Fitting a minibinder to a DUF3850 domain

The site on this DUF3850 domain-containing protein from Hyphomicrobiales posed a mixed chemical problem. Aromatic and aliphatic side chains, which favor burial, lay among charged and polar groups, which give up water readily only when offered another partner. A 75-residue minibinder had to accommodate both.

Target sequence: MGVTHDLKTLPVYFDAVERGEKTFEIRRDDRGFQKGDIVRLGRLHPDGGFCARGGGRTSFFGGAVSLERRISWILTGGQYGLEPGYVILALRPVTEAQP

Starting binder: SLKKIIEKFKEIFKDKIDDKIIIQASHNEKDNHTYALAYNPKTNLLMIATFDKDGDVIKAASSKPSKELAKALLQ

The two are predicted to dock like this:
Amino acid sequence: MGVTHDLKTLPVYFDAVERGEKTFEIRRDDRGFQKGDIVRLGRLHPDGGFCARGGGRTSFFGGAVSLERRISWILTGGQYGLEPGYVILALRPVTEAQP
Amino acid sequence: SLKKIIEKFKEIFKDKIDDKIIIQASHNEKDNHTYALAYNPKTNLLMIATFDKDGDVIKAASSKPSKELAKALLQ
Repeated sequence: MGVTHDLKTLPVYFDAVERGEKTFEIRRDDRGFQKGDIVRLGRLHPDGGFCARGGGRTSFFGGAVSLERRISWILTGGQYGLEPGYVILALRPVTEAQP
Repeated sequence: SLKKIIEKFKEIFKDKIDDKIIIQASHNEKDNHTYALAYNPKTNLLMIATFDKDGDVIKAASSKPSKELAKALLQ
């Protein structure tokens, strides 16, 4: 399995991912994203920090409203108008198969 | 500022984007730029634009993605 990457996410895009309407992210590849890695999206608060799970704001990612997705595919930049050093991450729900 | 980015993105790609197309943005703190993307599956058109800290466009491009990328964008 890969590593987990904590990412700040604007509310409108966080909510679209949560609803299953958005299945990709664009990010600078400053962390070495790899297929199989987990991204944890933290819901930004309009007044700064993250939306806290208990309400209000927090600067602590661990207390943030968040969701996880698995990177299923990566497009490396330098094509389609995407700068070198950036990636498009295809995202799928994190699921564990149970027999 | 997100509203401004979305409005400018729509102006840049006005003939290629309709109200059903979701415009996504990601802000990168290292260069203080905002990166925006939209994909139109009807025309197989990928649109990417980069905006500076003031919301002014730095770069914009549209192109047809490869079959592999288009498939990934639809998942």

All structures and binding effects here were computed rather than measured, and they may be mistaken. Each step placed one or two mutations in the incumbent, the best design up to that point.

1. Introduced into the starting binder, I22M produced no net change in predicted binding. Isoleucine and methionine alike only grazed target E21 from this loop position, so the exchange probably had little to act on. The starting design remained the incumbent.

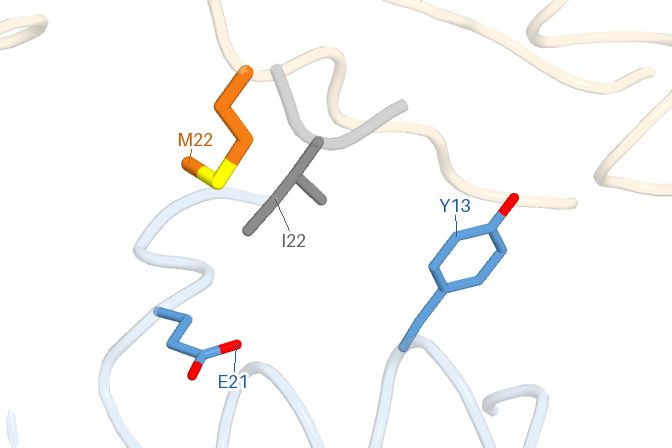
Binder I22M near target Y13 and E21, with the old side chain in gray, the new one in orange and target residues in blue. Each close-up shows one of several predicted models, with close polar atoms joined by dashes; some don't hold up in repeat predictions, and the text doesn't count them.

2. Swapped into the incumbent, K59R and A72V greatly boosted predicted binding, and both were kept. On binder strand 4, arginine preserved the salt bridge that lysine had made with target E83, though not its packing. In helix 2, alanine had rested against target W73 alone, whereas valine also reached F24. Elsewhere, binder A25 gained a backbone hydrogen bond to target K22. Fuller packing against the two aromatic rings was a plausible benefit, but neither mutation was tested alone.

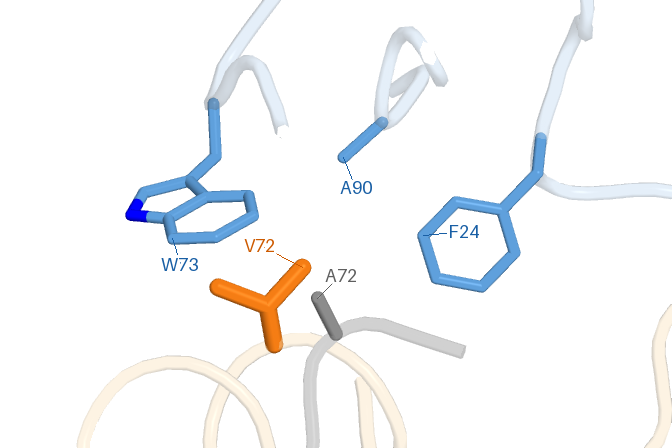
Binder A72V with target F24, W73 and A90.

3. With L2I and E29I in place, the binder matched the incumbent in predicted binding, and neither was retained. Isoleucine in helix 1 lay against target V12 and Y13, as leucine had. At loop position 29, glutamate had skimmed target K8, and isoleucine merely skimmed K8 and L44.

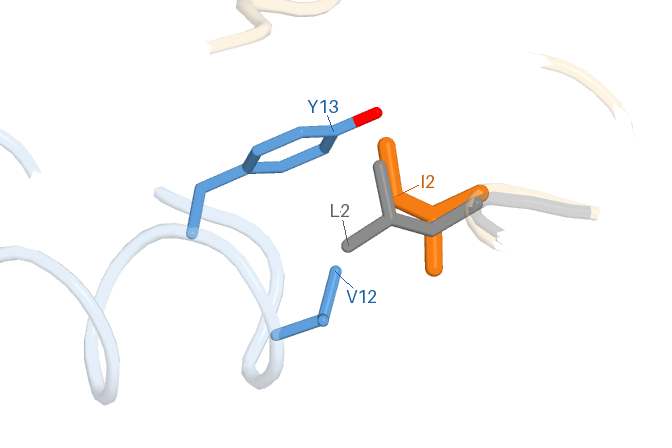
Binder L2I with target V12 and Y13.

4. L46T gave a far worse binder in the prediction and was discarded. Leucine on strand 3 had packed against target Y80, while threonine found no stable contact. The shorter, more polar side chain probably could not cover the ring, and new packing elsewhere did not compensate.

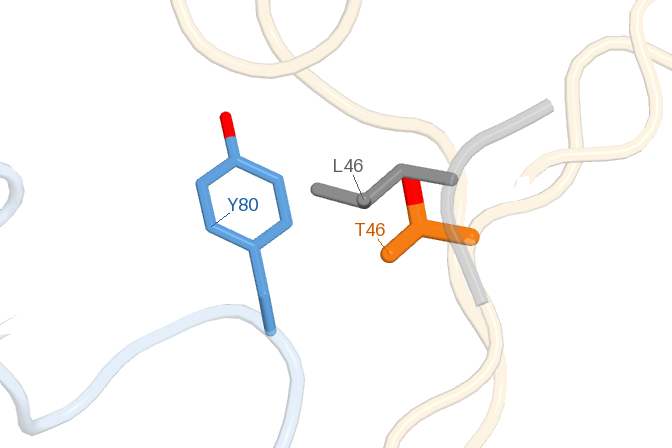
Binder L46T beside target Y80.

5. The binder carrying L73F and Q75W was predicted to underperform the incumbent by a wide margin. L73 in helix 2 had packed against target F24, and Q75 at the binder's end had hydrogen-bonded to target R92. The variant could not be placed reliably, so its contacts were unknown. Crowding by the larger rings or loss of the polar partner might have contributed. Both mutations were dropped.

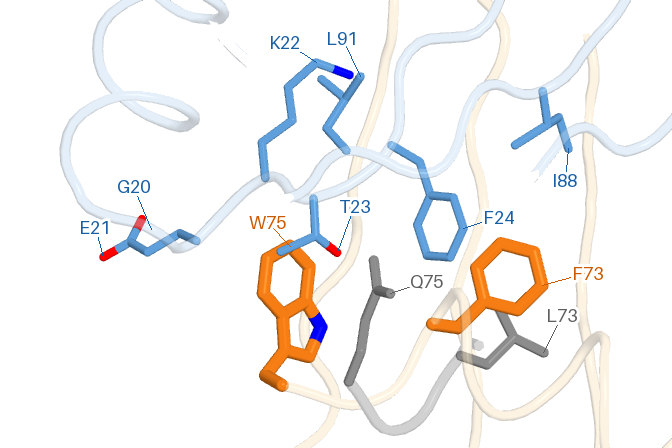
Binder L73F and Q75W near target K22, T23, F24 and I88.

6. Introduced together, L46W and K64Y produced a large loss in predicted binding and were rejected. Binder L46 had leaned on target Y80, which loop residue K64 only brushed. No dependable arrangement emerged for the variant. Tryptophan may have been too bulky where threonine had been too small, although the tyrosine could have shared the blame.

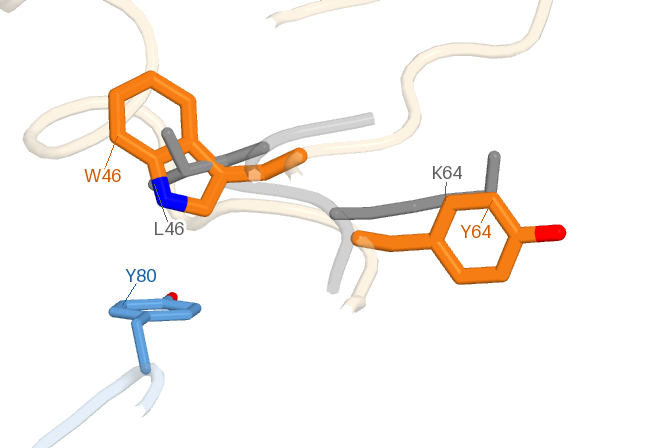
Binder L46W and K64Y with target Y80.

7. Swapped into the incumbent, L2W severely impaired predicted binding and was set aside. Leucine had covered target V12 and Y13. Tryptophan lay against L10 and Y13 instead, and binder H27 lost its own contact with target Y13. Since isoleucine had been tolerated in step 3, this patch seemed to suit a medium aliphatic side chain better than a broad ring.

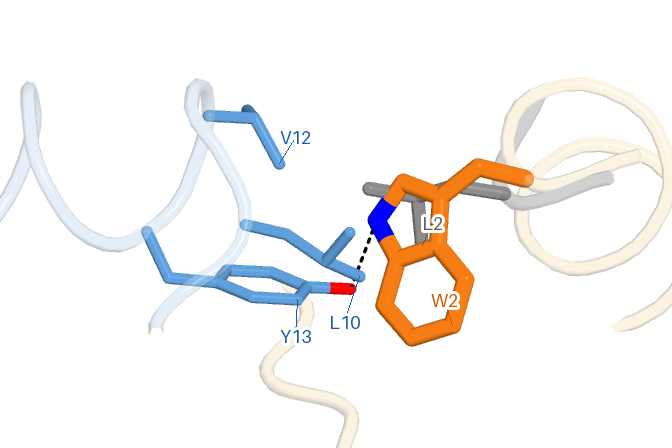
Binder L2W with target L10, V12 and Y13.

8. With L37K and I48E in place, the binder fell far below the incumbent in computed binding and was not kept. L37 on strand 2 had nestled among target F24, I26 and I88, while I48 on strand 3 had met target Y80. The variant had no trustworthy pose. A likely cause was the cost of stripping water from charged groups to set them against a largely nonpolar surface.

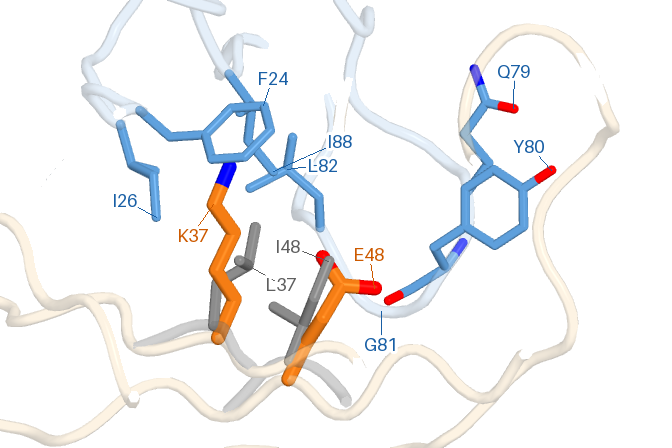
Binder L37K and I48E with target F24, I26, Y80, L82 and I88.

9. Q24I made a far worse binder by prediction, so glutamine stayed. From strand 1, it had packed against target K22 and formed hydrogen bonds to the T23 side chain and the backbone of T23 and F24. An isoleucine side chain cannot make such bonds, which may explain why the variant's placement was uncertain.

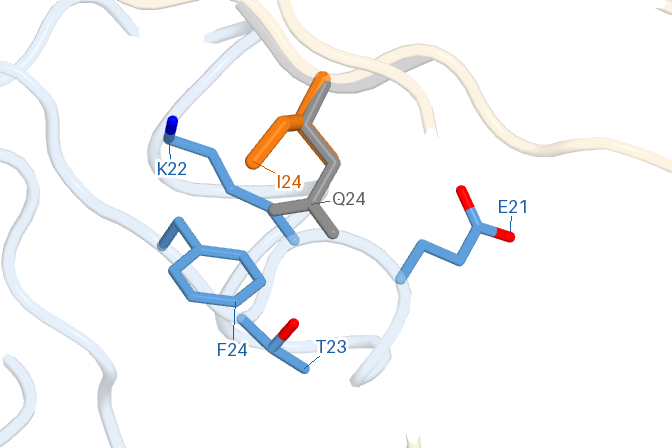
Binder Q24I with target E21, K22, T23 and F24.

10. The binder carrying E29A matched the incumbent in modelled binding and did not replace it. Glutamate's glancing contact with target K8 disappeared with alanine. As in step 3, this loop side chain appeared to contribute little in that incumbent.

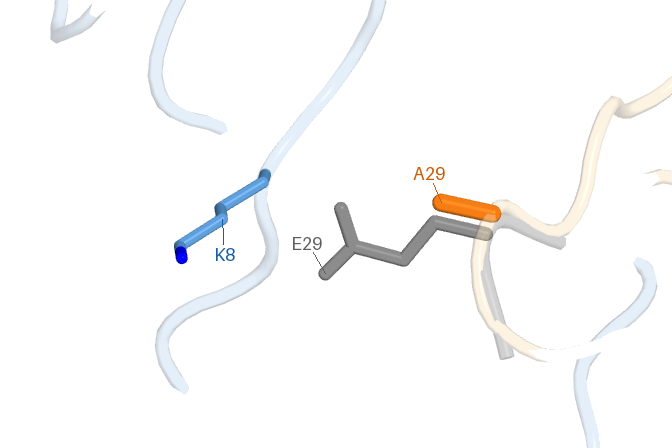
Binder E29A beside target K8.

11. Introduced into the incumbent, S26A and L37F produced a steep loss in predicted binding, and both were abandoned. Serine on strand 1 had hydrogen-bonded to target K22, E25 and the I26 backbone, while binder L37 occupied the neighboring hydrophobic patch. The pair removed a hydroxyl and added bulk, but without a credible model of the complex their shares of the loss were unclear.

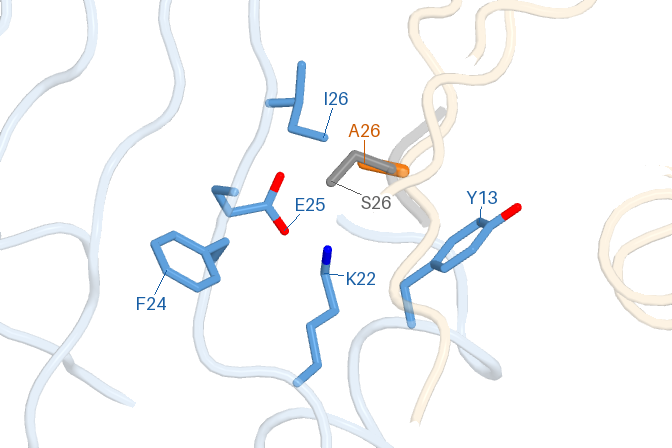
Binder S26A with target K22, F24, E25 and I26.

12. Swapped in together, Q24L and V72A sharply impaired predicted binding and were rejected. Leucine lacked the amide that had bonded to target T23 and F24, and alanine lacked the branches that had spanned target F24 and W73. The new contacts could not be established. The result agreed with step 9, but could not reveal how much the valine mattered.

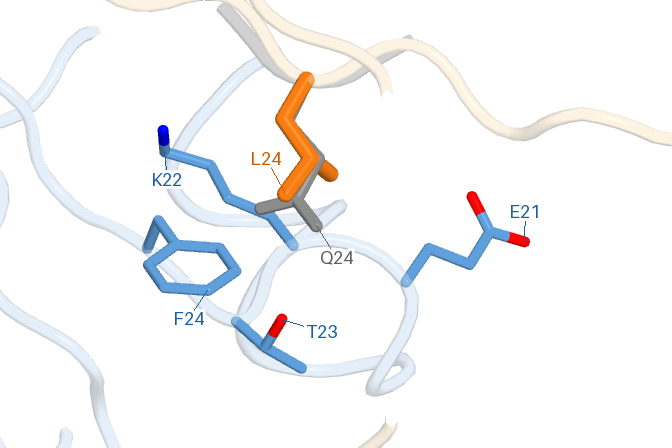
Binder Q24L with target E21, K22, T23 and F24.

13. With S26A alone in place, the binder underperformed the incumbent in the prediction, and serine was retained. Alanine still packed against target I26, but the hydrogen bonds to K22, E25 and the I26 backbone were gone. Binder Q24 also lost its bond to the target F24 backbone. The decline was milder than in step 11, suggesting that L37F had added harm there.

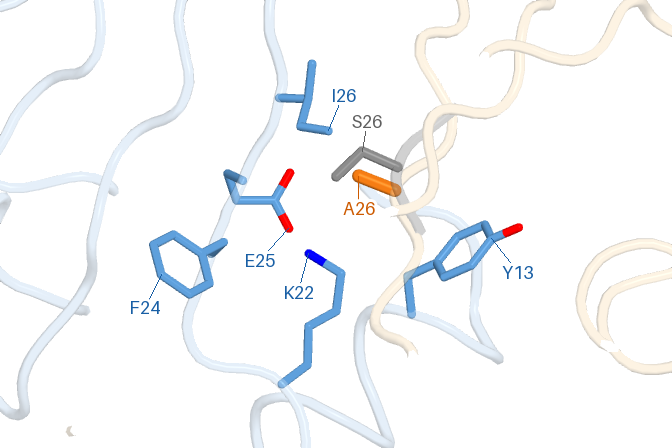
Binder S26A amid target Y13, K22, F24, E25 and I26.

14. N28E yielded a far better binder by prediction and became part of the incumbent. Asparagine on strand 1 had only lightly met target R27, R28 and Y86. Glutamate packed against R28 and hydrogen-bonded to its backbone. Its extra reach and negative charge probably suited this arginine-rich stretch. Elsewhere, binder E29 gained a salt bridge to target K8, binder Y35 packed against target L82, and binder E68 hydrogen-bonded to target W73.

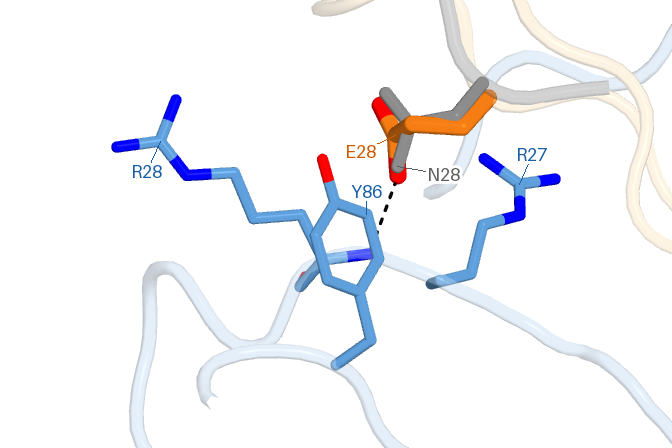
Binder N28E with target R27, R28 and Y86.

15. The binder carrying L69E outperformed the new incumbent in predicted binding and replaced it. Leucine in helix 2 had lain against target W73, L75 and Y80. Glutamate kept that packing and added a hydrogen bond to Y80, although binder S66 lost its backbone bond to that tyrosine and binder E68 let go of target W73. Glutamate's methylene groups presumably supplied nonpolar contact while its carboxylate found a polar partner.

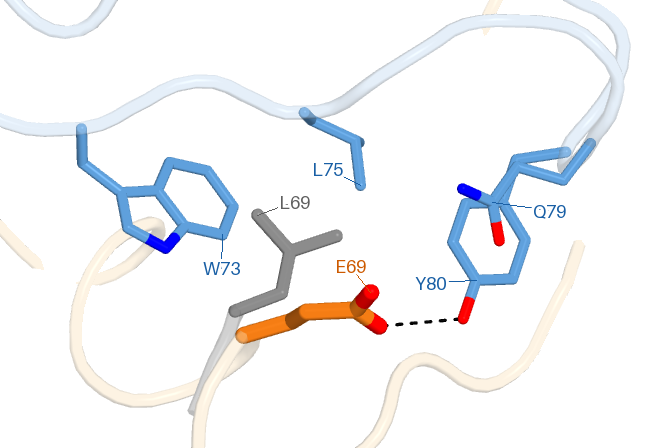
Binder L69E with target W73, L75, Q79 and Y80.

16. Introduced into the incumbent, E69Q produced a large loss in predicted binding, so glutamate stayed. Glutamine still touched target L75 and Y80 and kept the Y80 hydrogen bond, but no longer packed against W73. The salt bridge from binder E29 to target K8 also vanished. The hydrogen bond alone was apparently insufficient. Charge or W73 contact may have mattered, though the contacts did not fully explain so large a drop.

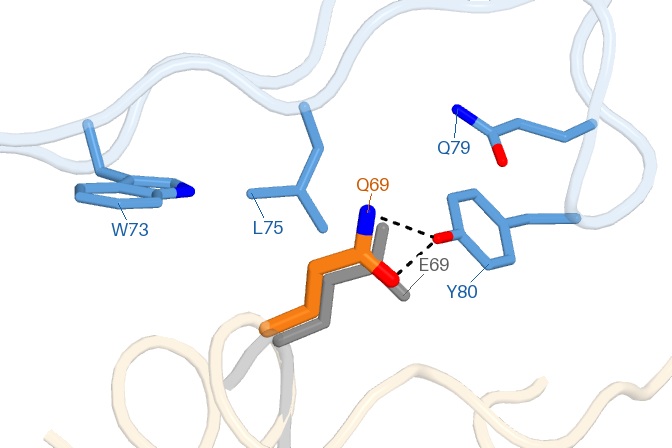
Binder E69Q with target W73, L75, Q79 and Y80.

The best design came from step 15 and carried N28E, K59R, L69E and A72V. It was predicted to bind far better than the start, with a confidently modelled interface.

Final binder: SLKKIIEKFKEIFKDKIDDKIIIQASHEEKDNHTYALAYNPKTNLLMIATFDKDGDVIRAASSKPSKEEAKVLLQ

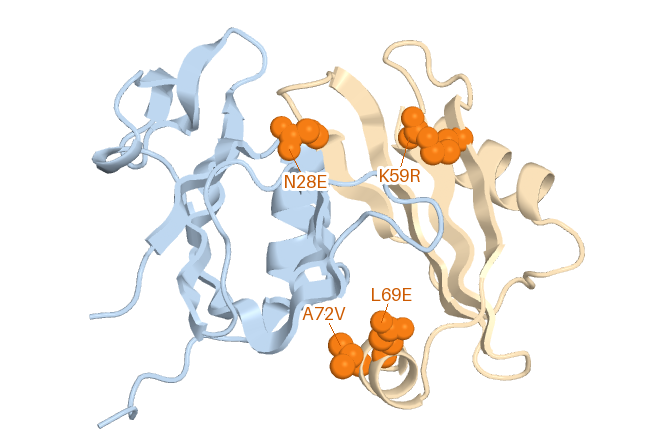
The final complex, with the target in pale blue, the binder in pale orange and the side chains changed by N28E, K59R, L69E and A72V as orange spheres.

For this target, the predictions favored polar side chains along binder strand 1: glutamine at 24, serine at 26 and glutamate at 28, each hydrogen-bonded to the target backbone between T23 and R28. Alongside them, they favored moderately sized aliphatic residues, with binder L2 on target V12 and Y13, L37 on target F24, I26 and I88, L46 and I48 on target Y80, and V72 and L73 on target F24. At binder position 69, glutamate was preferred to leucine or glutamine, combining packing on target W73 with a hydrogen bond to Y80. Binder R59 paired with target E83, though its advantage was seen only together with V72.

The changes to avoid, on these predictions, were removing the hydrogen-bonding groups at binder positions 24 and 26, shortening L46 to threonine and enlarging L2 to tryptophan. Paired mutations that put aromatic rings at 37, 46 or 73, or charges at 37 and 48, were also strongly disfavored.